Scientist: The target is the bacterial UPF0102 protein E2O71_01890.

Its sequence: MPGESSGGPPRRNLRSVGRYGEKLAESHLRRQGFRILARNLHLRHAELDLIALEGRTLCFVEVRLRSSTRFGSAAESVDRRKQRRLTRAAAEVLATRRLPGHDALRFDVVSVDASHEPPQVTLIRDAFRAN

The starting minibinder: MVERLLRRAFSGFPPRLIERVVRRYSRYTKEEGYSDREALAYAAIDIQNDLKARGEPRLARRVYRPFRRVIRALA

Predicted complex (target, then binder):
């Protein structure tokens, strides 16, 4: 069960919890009317959790798993390093891939709070903050 | 050539914004070495975020389409 991966949360549960969280996020987005275009995309310079369309808005979605209740229900910001990484990934997608018709671009976060039963899933639209 | 495409695609936008668009694109190509399409994508994201931070979210939504048009024209 434990993998060989390093860094981040405990090995015993991380991958299965992460994949479960991403599936919850995907289901949540579909219920909100999003169309999922890609999941777990590995790019030359970065990884993207989800790419989706909400109407004509192309959304790059980061899935955040919360292992602590310290932050409560407040929207989670994306730190500057992660924003740069997501921006790089988005630029690569826009430059290199065929995409359905869209007129707008957005960066969203889906927060999955596993401290609840069932887990609480929250979509934060337009989640990049000026830091 | 890409600069001319950008100026044409942004016709009707405030001139100061057009100059910011062109300068941001140029910086990515000239100073960072990105391809034209990557530079346009980065510029699109940067200009959109800058406008949101300045309290102009409606204008921020409008700038993406002309960037996208130019990116597709270079395909």
């Amino acid at each position: 069960m434990p993998g060989e991966s390093s860094g981040g949360p405990p090995r015993r549960n991380l991958r299965s919890v992460g994949r479960y969280g991403e599936k919850l996020a995907e289901s949540h987005l579909r219920r909100q009317g999003f169309r999922i275009l890609a999941r777990n995309l590995h790019l030359r310079h970065a990884e993207l959790d989800l790419i989706a369309l909400e109407g004509r808005t192309l959304c790059f979605v980061e899935v955040r798993l919360r292992s602590s209740t310290r932050f409560g229900s407040a929207a989670e910001s994306v730190d500057r390093r992660k924003q740069r990484r997501l921006t790089r990934a988005a630029a690569e997608v826009l430059a290199t891939r065929r995409l359905p018709g869209h007129d707008a671009l957005r960066f969203d976060v889906v927060s999955v709070d596993a401290s609840h039963e069932p887990p609480q899933v929250t979509l934060i639209r337009d989640a990049f903050r000026a830091n | 050539m890409v600069e001319r495409l950008l100026r044409r695609a942004f016709s009707g936008f405030p001139p100061r914004l057009i100059e910011r668009v062109v300068r941001r694109y140029s910086r990515y190509t000239k100073e960072e070495g990105y391809s034209d399409r990557e530079a346009l994508a980065y510029a699109a994201i940067d200009i959109q975020n800058d406008l949101k931070a300045r309290g102009e979210p409606r204008l921020a939504r409008r700038v993406y389409r002309p960037f996208r048009r130019v990116i597709r024209a270079l395909a």

Colleague: Every structure and every effect on binding here is a computed prediction, not a measurement.

Scientist: In what direction, if any, does I71->V in the binder's helix 4 move binding?

Colleague: Predicted binding stays about where it is. I71 only grazes target L94, and the shorter valine has no stable contact, which suggests that touch matters little. The starting design remains the baseline.

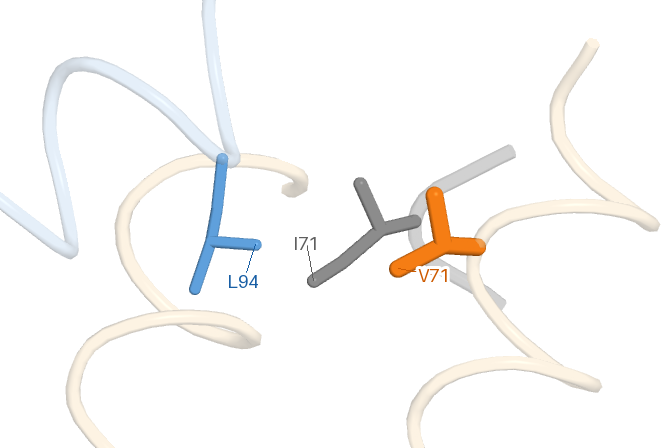
I71->V near target L94, with the old side chain gray, the new one orange and the target's residues blue. These views use one predicted model apiece and draw its polar contacts as dashes; only those that persist from model to model count as bonds in the text.

Scientist: Is the Y64->R design a better binder than the baseline?

Colleague: No, it is predicted to be far poorer. From helix 4, tyrosine lies against target L94 and H102 through L105, hydrogen-bonding to H102. With arginine, no reliable pose emerges. A charge may be unwelcome on this partly hydrophobic patch.

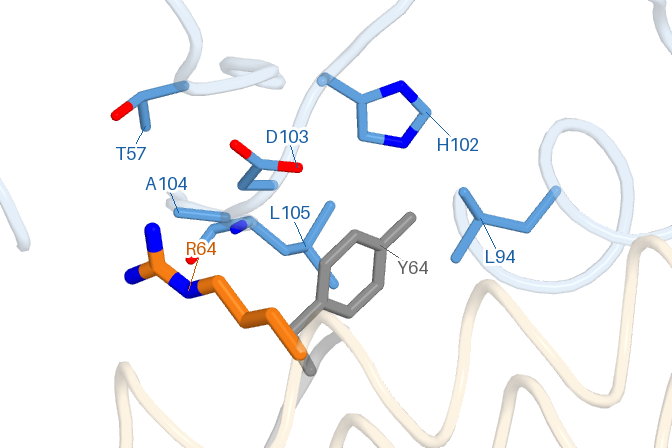
Y64->R laid onto the baseline pose, beside target L94 and H102 through L105.

Scientist: With E38->F/Y42->T/I71->Y, does the binder become less sticky?

Colleague: No, it is modelled as about equally sticky. In helix 3, F38 trades a salt bridge to target R44 for packing on target H45, A91 and E92, while T42 loses most of tyrosine's packing. Y71 hydrogen-bonds to the target backbone at L94 and A95. Gains and losses may cancel, and the baseline stands.

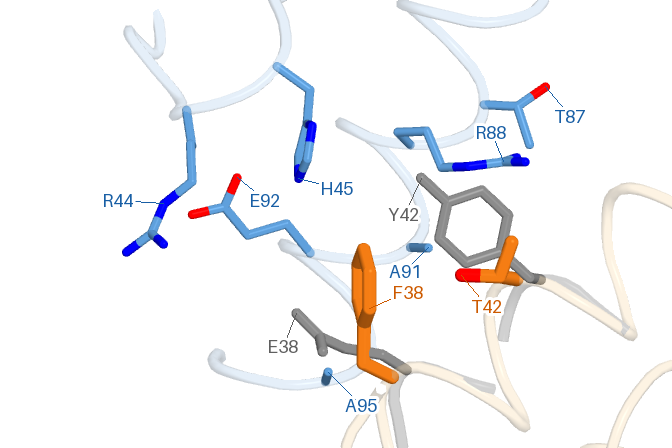
E38->F/Y42->T with target R44, H45, T87, R88, A91, E92 and A95.

Scientist: Which way does A41->S/I45->V/R65->Q move binding?

Colleague: Sharply downward, in the prediction. S41 puts a polar hydroxyl against the target's nonpolar A91 and L94. The smaller V45 no longer reaches target A90 and A91, and neutral Q65 gives up the salt bridge to target D103. Any of these could contribute.

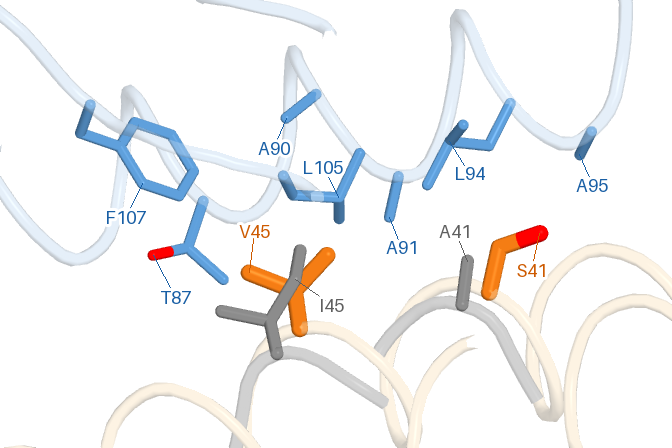
A41->S/I45->V among target T87, A90, A91, L94, L105 and F107.

Scientist: Does N49->W/K52->Y/Y64->H make a better binder?

Colleague: No, a much poorer one is expected. W49 gains packing on target F107, R129 and A130, but binder I45 loses its contact with F107. Y52 cannot keep lysine's salt bridge to target D126, and H64 loses target L94 and H102 despite a new backbone hydrogen bond to D103.

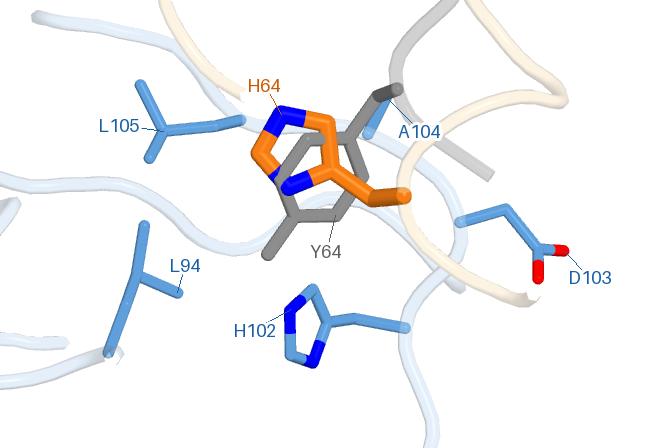
Y64->H beside target L94 and H102 through L105.

Scientist: Is the binder less sticky with R37->V/R61->L/I71->L?

Colleague: Yes, far less, as computed. V37 in helix 3 lacks arginine's hydrogen bond to the backbone of target A95. L61 sets a nonpolar group against target D103, and L71 only brushes the surface. The binder shifts, taking its A41 off target L94.

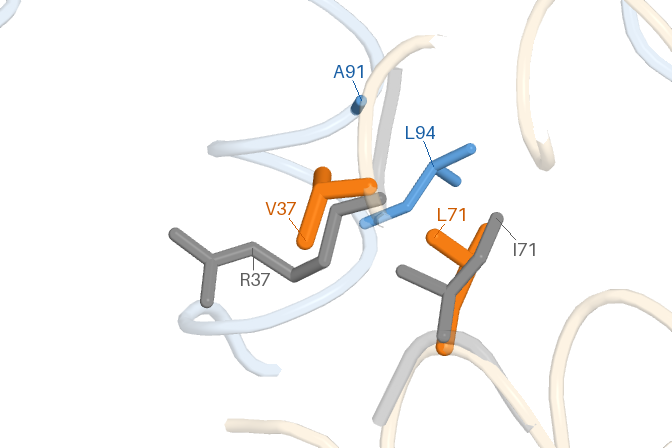
R37->V/I71->L near target A91 and L94, with the old binder laid onto the new pose.

Scientist: Where does A41->L/I45->V/Q48->R, all in helix 3, take binding?

Colleague: Far downward, by prediction. The pose changes, and L41 occupies target T87, A90, A91 and L105, where binder I45 sits in the baseline. V45 hardly reaches the target, and R48 loses glutamine's hydrogen bond to the L105 backbone. Leucine's bulk may displace the helix.

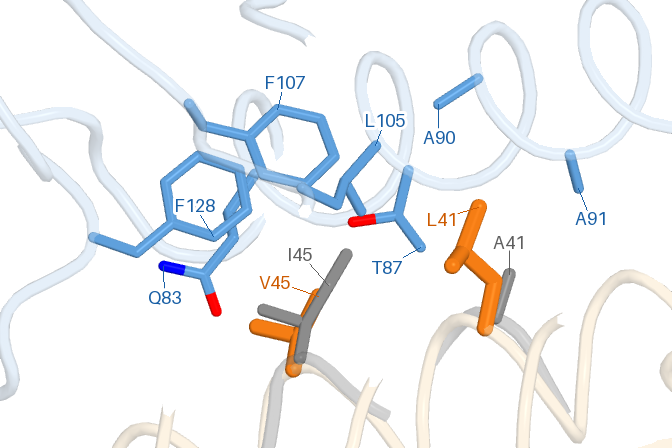
A41->L/I45->V near target T87, A90, A91, L105 and F107, with the old binder laid onto the new pose.

Scientist: Is R37->K/A41->Y/Y64->N better than the baseline?

Colleague: No, it is predicted to bind far worse, with no trustworthy pose to explain why. Tyrosine could crowd alanine's spot against target A91 and L94, and polar N64 may poorly replace an aromatic ring, but the swaps cannot be separated.

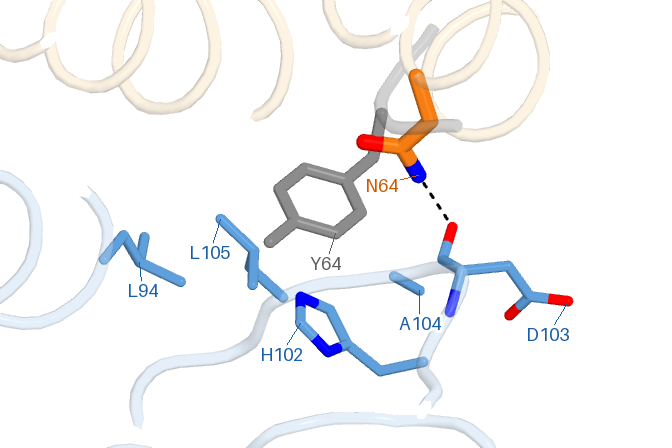
Y64->N with target L94 and H102 through L105.

Scientist: Does R37->E/R65->I/R68->E reduce stickiness?

Colleague: Yes, modelled stickiness falls a long way. E37 loses the backbone hydrogen bond to target A95, I65 touches target D103 without a salt bridge, and E68 scarcely meets target H102. Making helix 4 less positive plausibly suits the acidic D103 poorly.

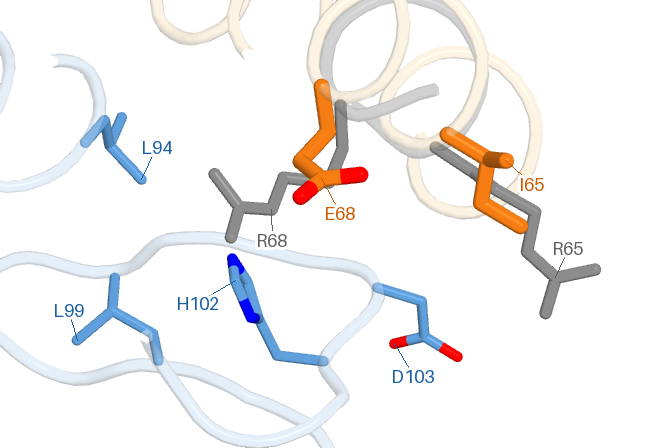
R65->I/R68->E near target L94, L99, H102 and D103.

Scientist: In what direction does K52->V/Y64->H/R68->P move binding?

Colleague: Steeply downward in the prediction, leaving no dependable pose. Valine cannot form lysine's salt bridge to target D126, histidine is smaller and more polar than tyrosine, and proline may disrupt helix 4 where it meets target H102.

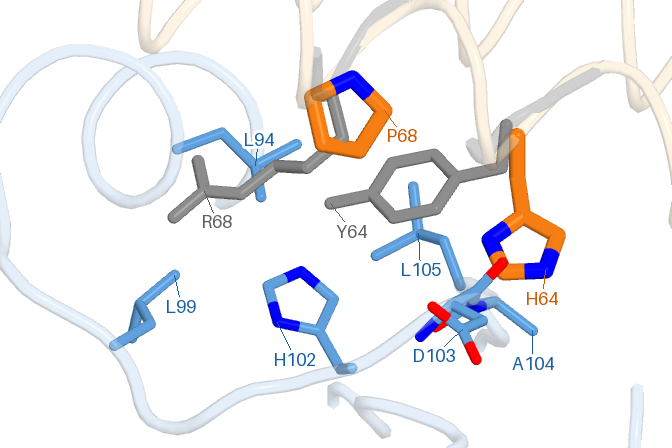
Y64->H/R68->P laid onto the baseline pose, near target L94, L99 and H102 through L105.

Scientist: Is the S26->R/K52->R/Y64->V design a better binder?

Colleague: Yes, it is predicted to be better, and becomes the baseline. R52 keeps the salt bridge to target D126 and adds packing on target R129, despite their like charges. V64 covers less than tyrosine but stays on target D103 and L105, so a ring appears unnecessary. Position 26, in helix 2, has no lasting contact either way. The contacts don't show which swap brings the gain.

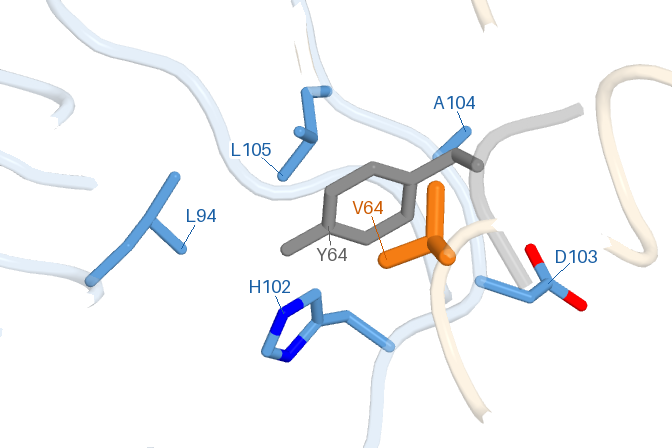
Y64->V beside target L94 and H102 through L105.

Scientist: With P15->E, does the binder become less sticky?

Colleague: No, its computed stickiness is about equal. Neither residue at this helix 2 position engages the target steadily, which probably explains it. The swap is not kept.

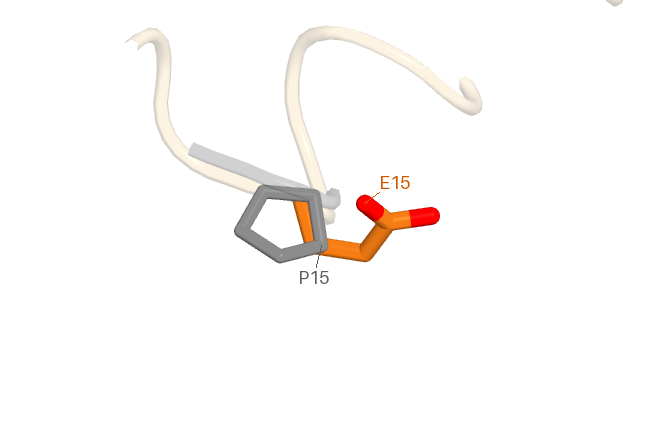
P15->E, with no target residue close enough to draw.

Scientist: Which way does Y42->F/R52->Q/R72->N move binding?

Colleague: Neither way; predicted binding stays put, and so does the baseline. F42 holds tyrosine's contacts with target T87, R88 and A91, so the hydroxyl seems dispensable. Q52 loses the bridge to target D126, but Q52 and N72 also remove positive charges near target R129 and R98, perhaps compensating.

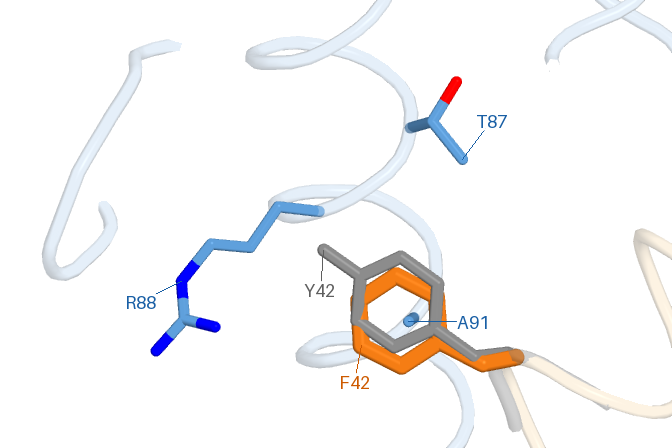
Y42->F against target T87, R88 and A91.

Scientist: Does Y42->F/A44->V/A53->I improve on the baseline?

Colleague: No, it is expected to bind much more weakly. V44 presses on target L105, which alanine only skims, and I53 makes no stable contact. The binder slides, moving F42 onto target Q83, T87 and F107. Since F42 is tolerated in the previous design, crowding at 44 is a plausible cause, though not isolated.

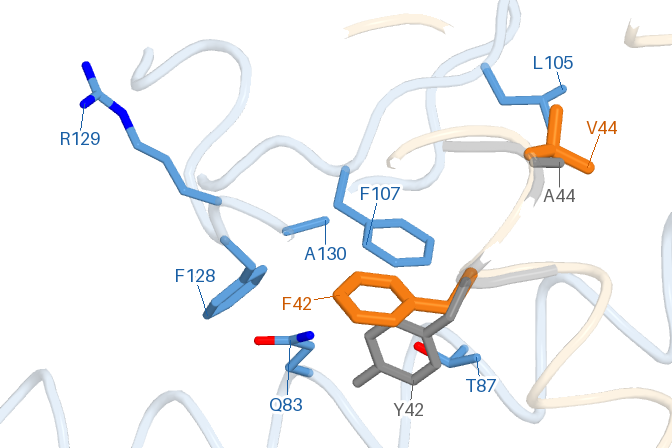
Y42->F/A44->V near target Q83, T87, L105 and F107, with the old binder laid onto the new pose.

Scientist: Is the R52->H/R61->M/I71->Y design less sticky?

Colleague: Yes, less sticky in the model. H52 loses the salt bridge to target D126, and M61 loses the one R61 makes with target D103 in this baseline. Y71 adds a hydrogen bond to the backbone of target A95, apparently too little to compensate.

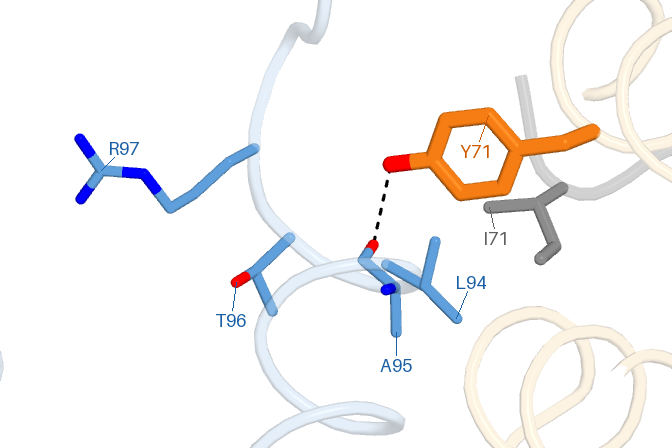
I71->Y beside target L94, A95, T96 and R97.

Scientist: In what direction does A53->D move binding?

Colleague: Upward, by prediction, making this the new baseline. Alanine in helix 3 only just reaches target R129. Aspartate forms a salt bridge with it and a hydrogen bond to target N131. This lone swap earns the credit, probably because its negative charge complements the target's C-terminal tail.

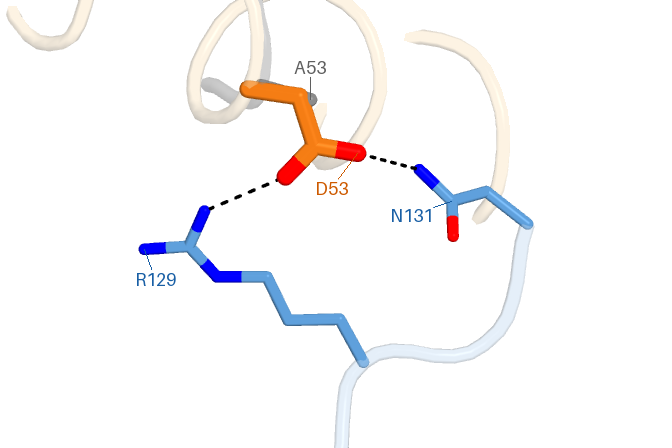
A53->D with target R129 and N131.

Scientist: Is E38->Q/D53->L/R68->L a better binder than that?

Colleague: No, it is computed to be far poorer. L53 touches target R129 but loses both of aspartate's polar bonds. L68 stays on target H102 without arginine's hydrogen bond to its backbone, and binder R61 loses its bridge to target D103. Position 38 remains marginal. Packing alone seems a poor substitute here.

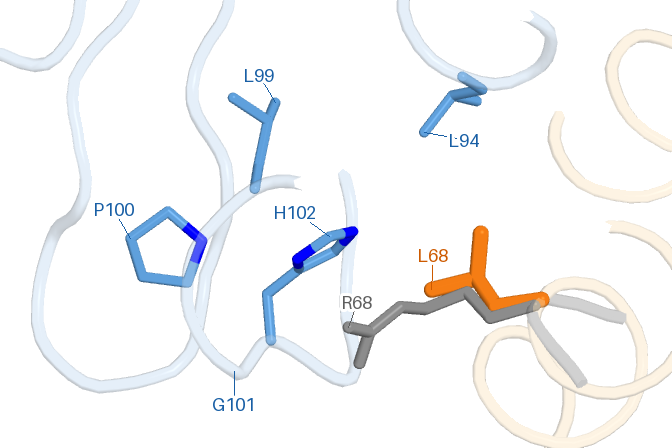
R68->L near target L94 and L99 through H102.

Scientist: Does N49->V make the binder less sticky?

Colleague: Yes, much less, according to the prediction. In this baseline, N49 in helix 3 rests against target R129 and N131 and hydrogen-bonds to the A130 backbone. Valine still touches that tail, but its side chain cannot hydrogen-bond, which likely explains the drop.

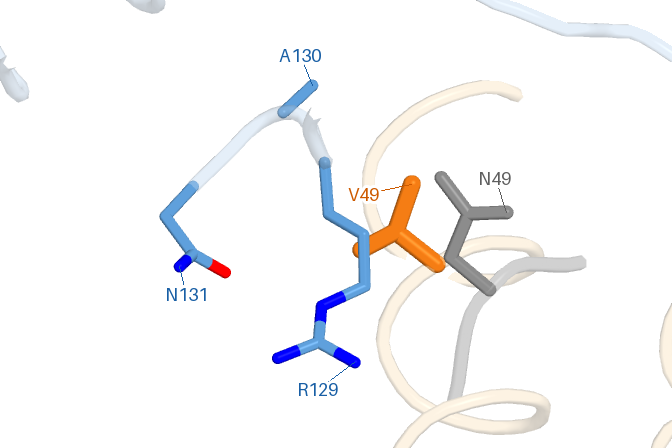
N49->V beside target R129, A130 and N131.

Scientist: Which way does R37->L move binding?

Colleague: Downward, as modelled. Arginine lies on target A95, whereas leucine merely grazes target A91. The binder shifts toward target R84, and its A41 and Y42 lose packing. R37 may help hold helix 3 in register.

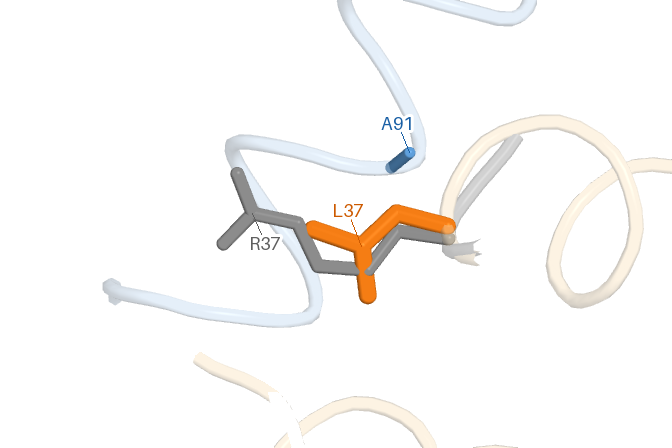
R37->L near target A91, with the old binder laid onto the new pose.

Scientist: Which design is best overall?

Colleague: The one carrying S26->R/K52->R/A53->D/Y64->V. It is predicted to bind far better than the start, with a confidently modelled interface.

Its sequence: MVERLLRRAFSGFPPRLIERVVRRYRRYTKEEGYSDREALAYAAIDIQNDLRDRGEPRLARRVVRPFRRVIRALA

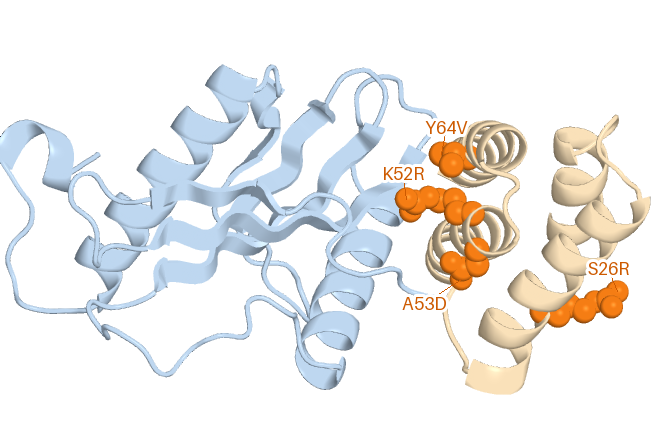
The final complex, with the target pale blue, the binder pale orange and side chains that differ from the start as orange spheres.

Scientist: So what does this target want from a binder?

Colleague: The predictions favor a closely fitted hydrophobic centre on helix 3: small A41 against target A91 and L94, I45 against target L94 and F107, and Y42 over target T87, R88 and A91, though position 42 tolerates some change. Around it they favor polar partners. Binder Q48 and N49 hydrogen-bond to the target backbone at L105 and A130, acidic D53 pairs with target R129, and R37 rests on target A95. Single swaps support R37, N49 and D53 most directly.

The best design also pairs its basic R52 and R61 with target D126 and D103, bonds R68 to the backbone of target H102, and sets nonpolar V64 against target L105. The predictions argue against arginine at binder position 64 and aliphatic replacements at 37 or 49. On evidence from combined swaps only, they also disfavor extra bulk at 41 or 44, a shorter side chain at 45 and proline in helix 4.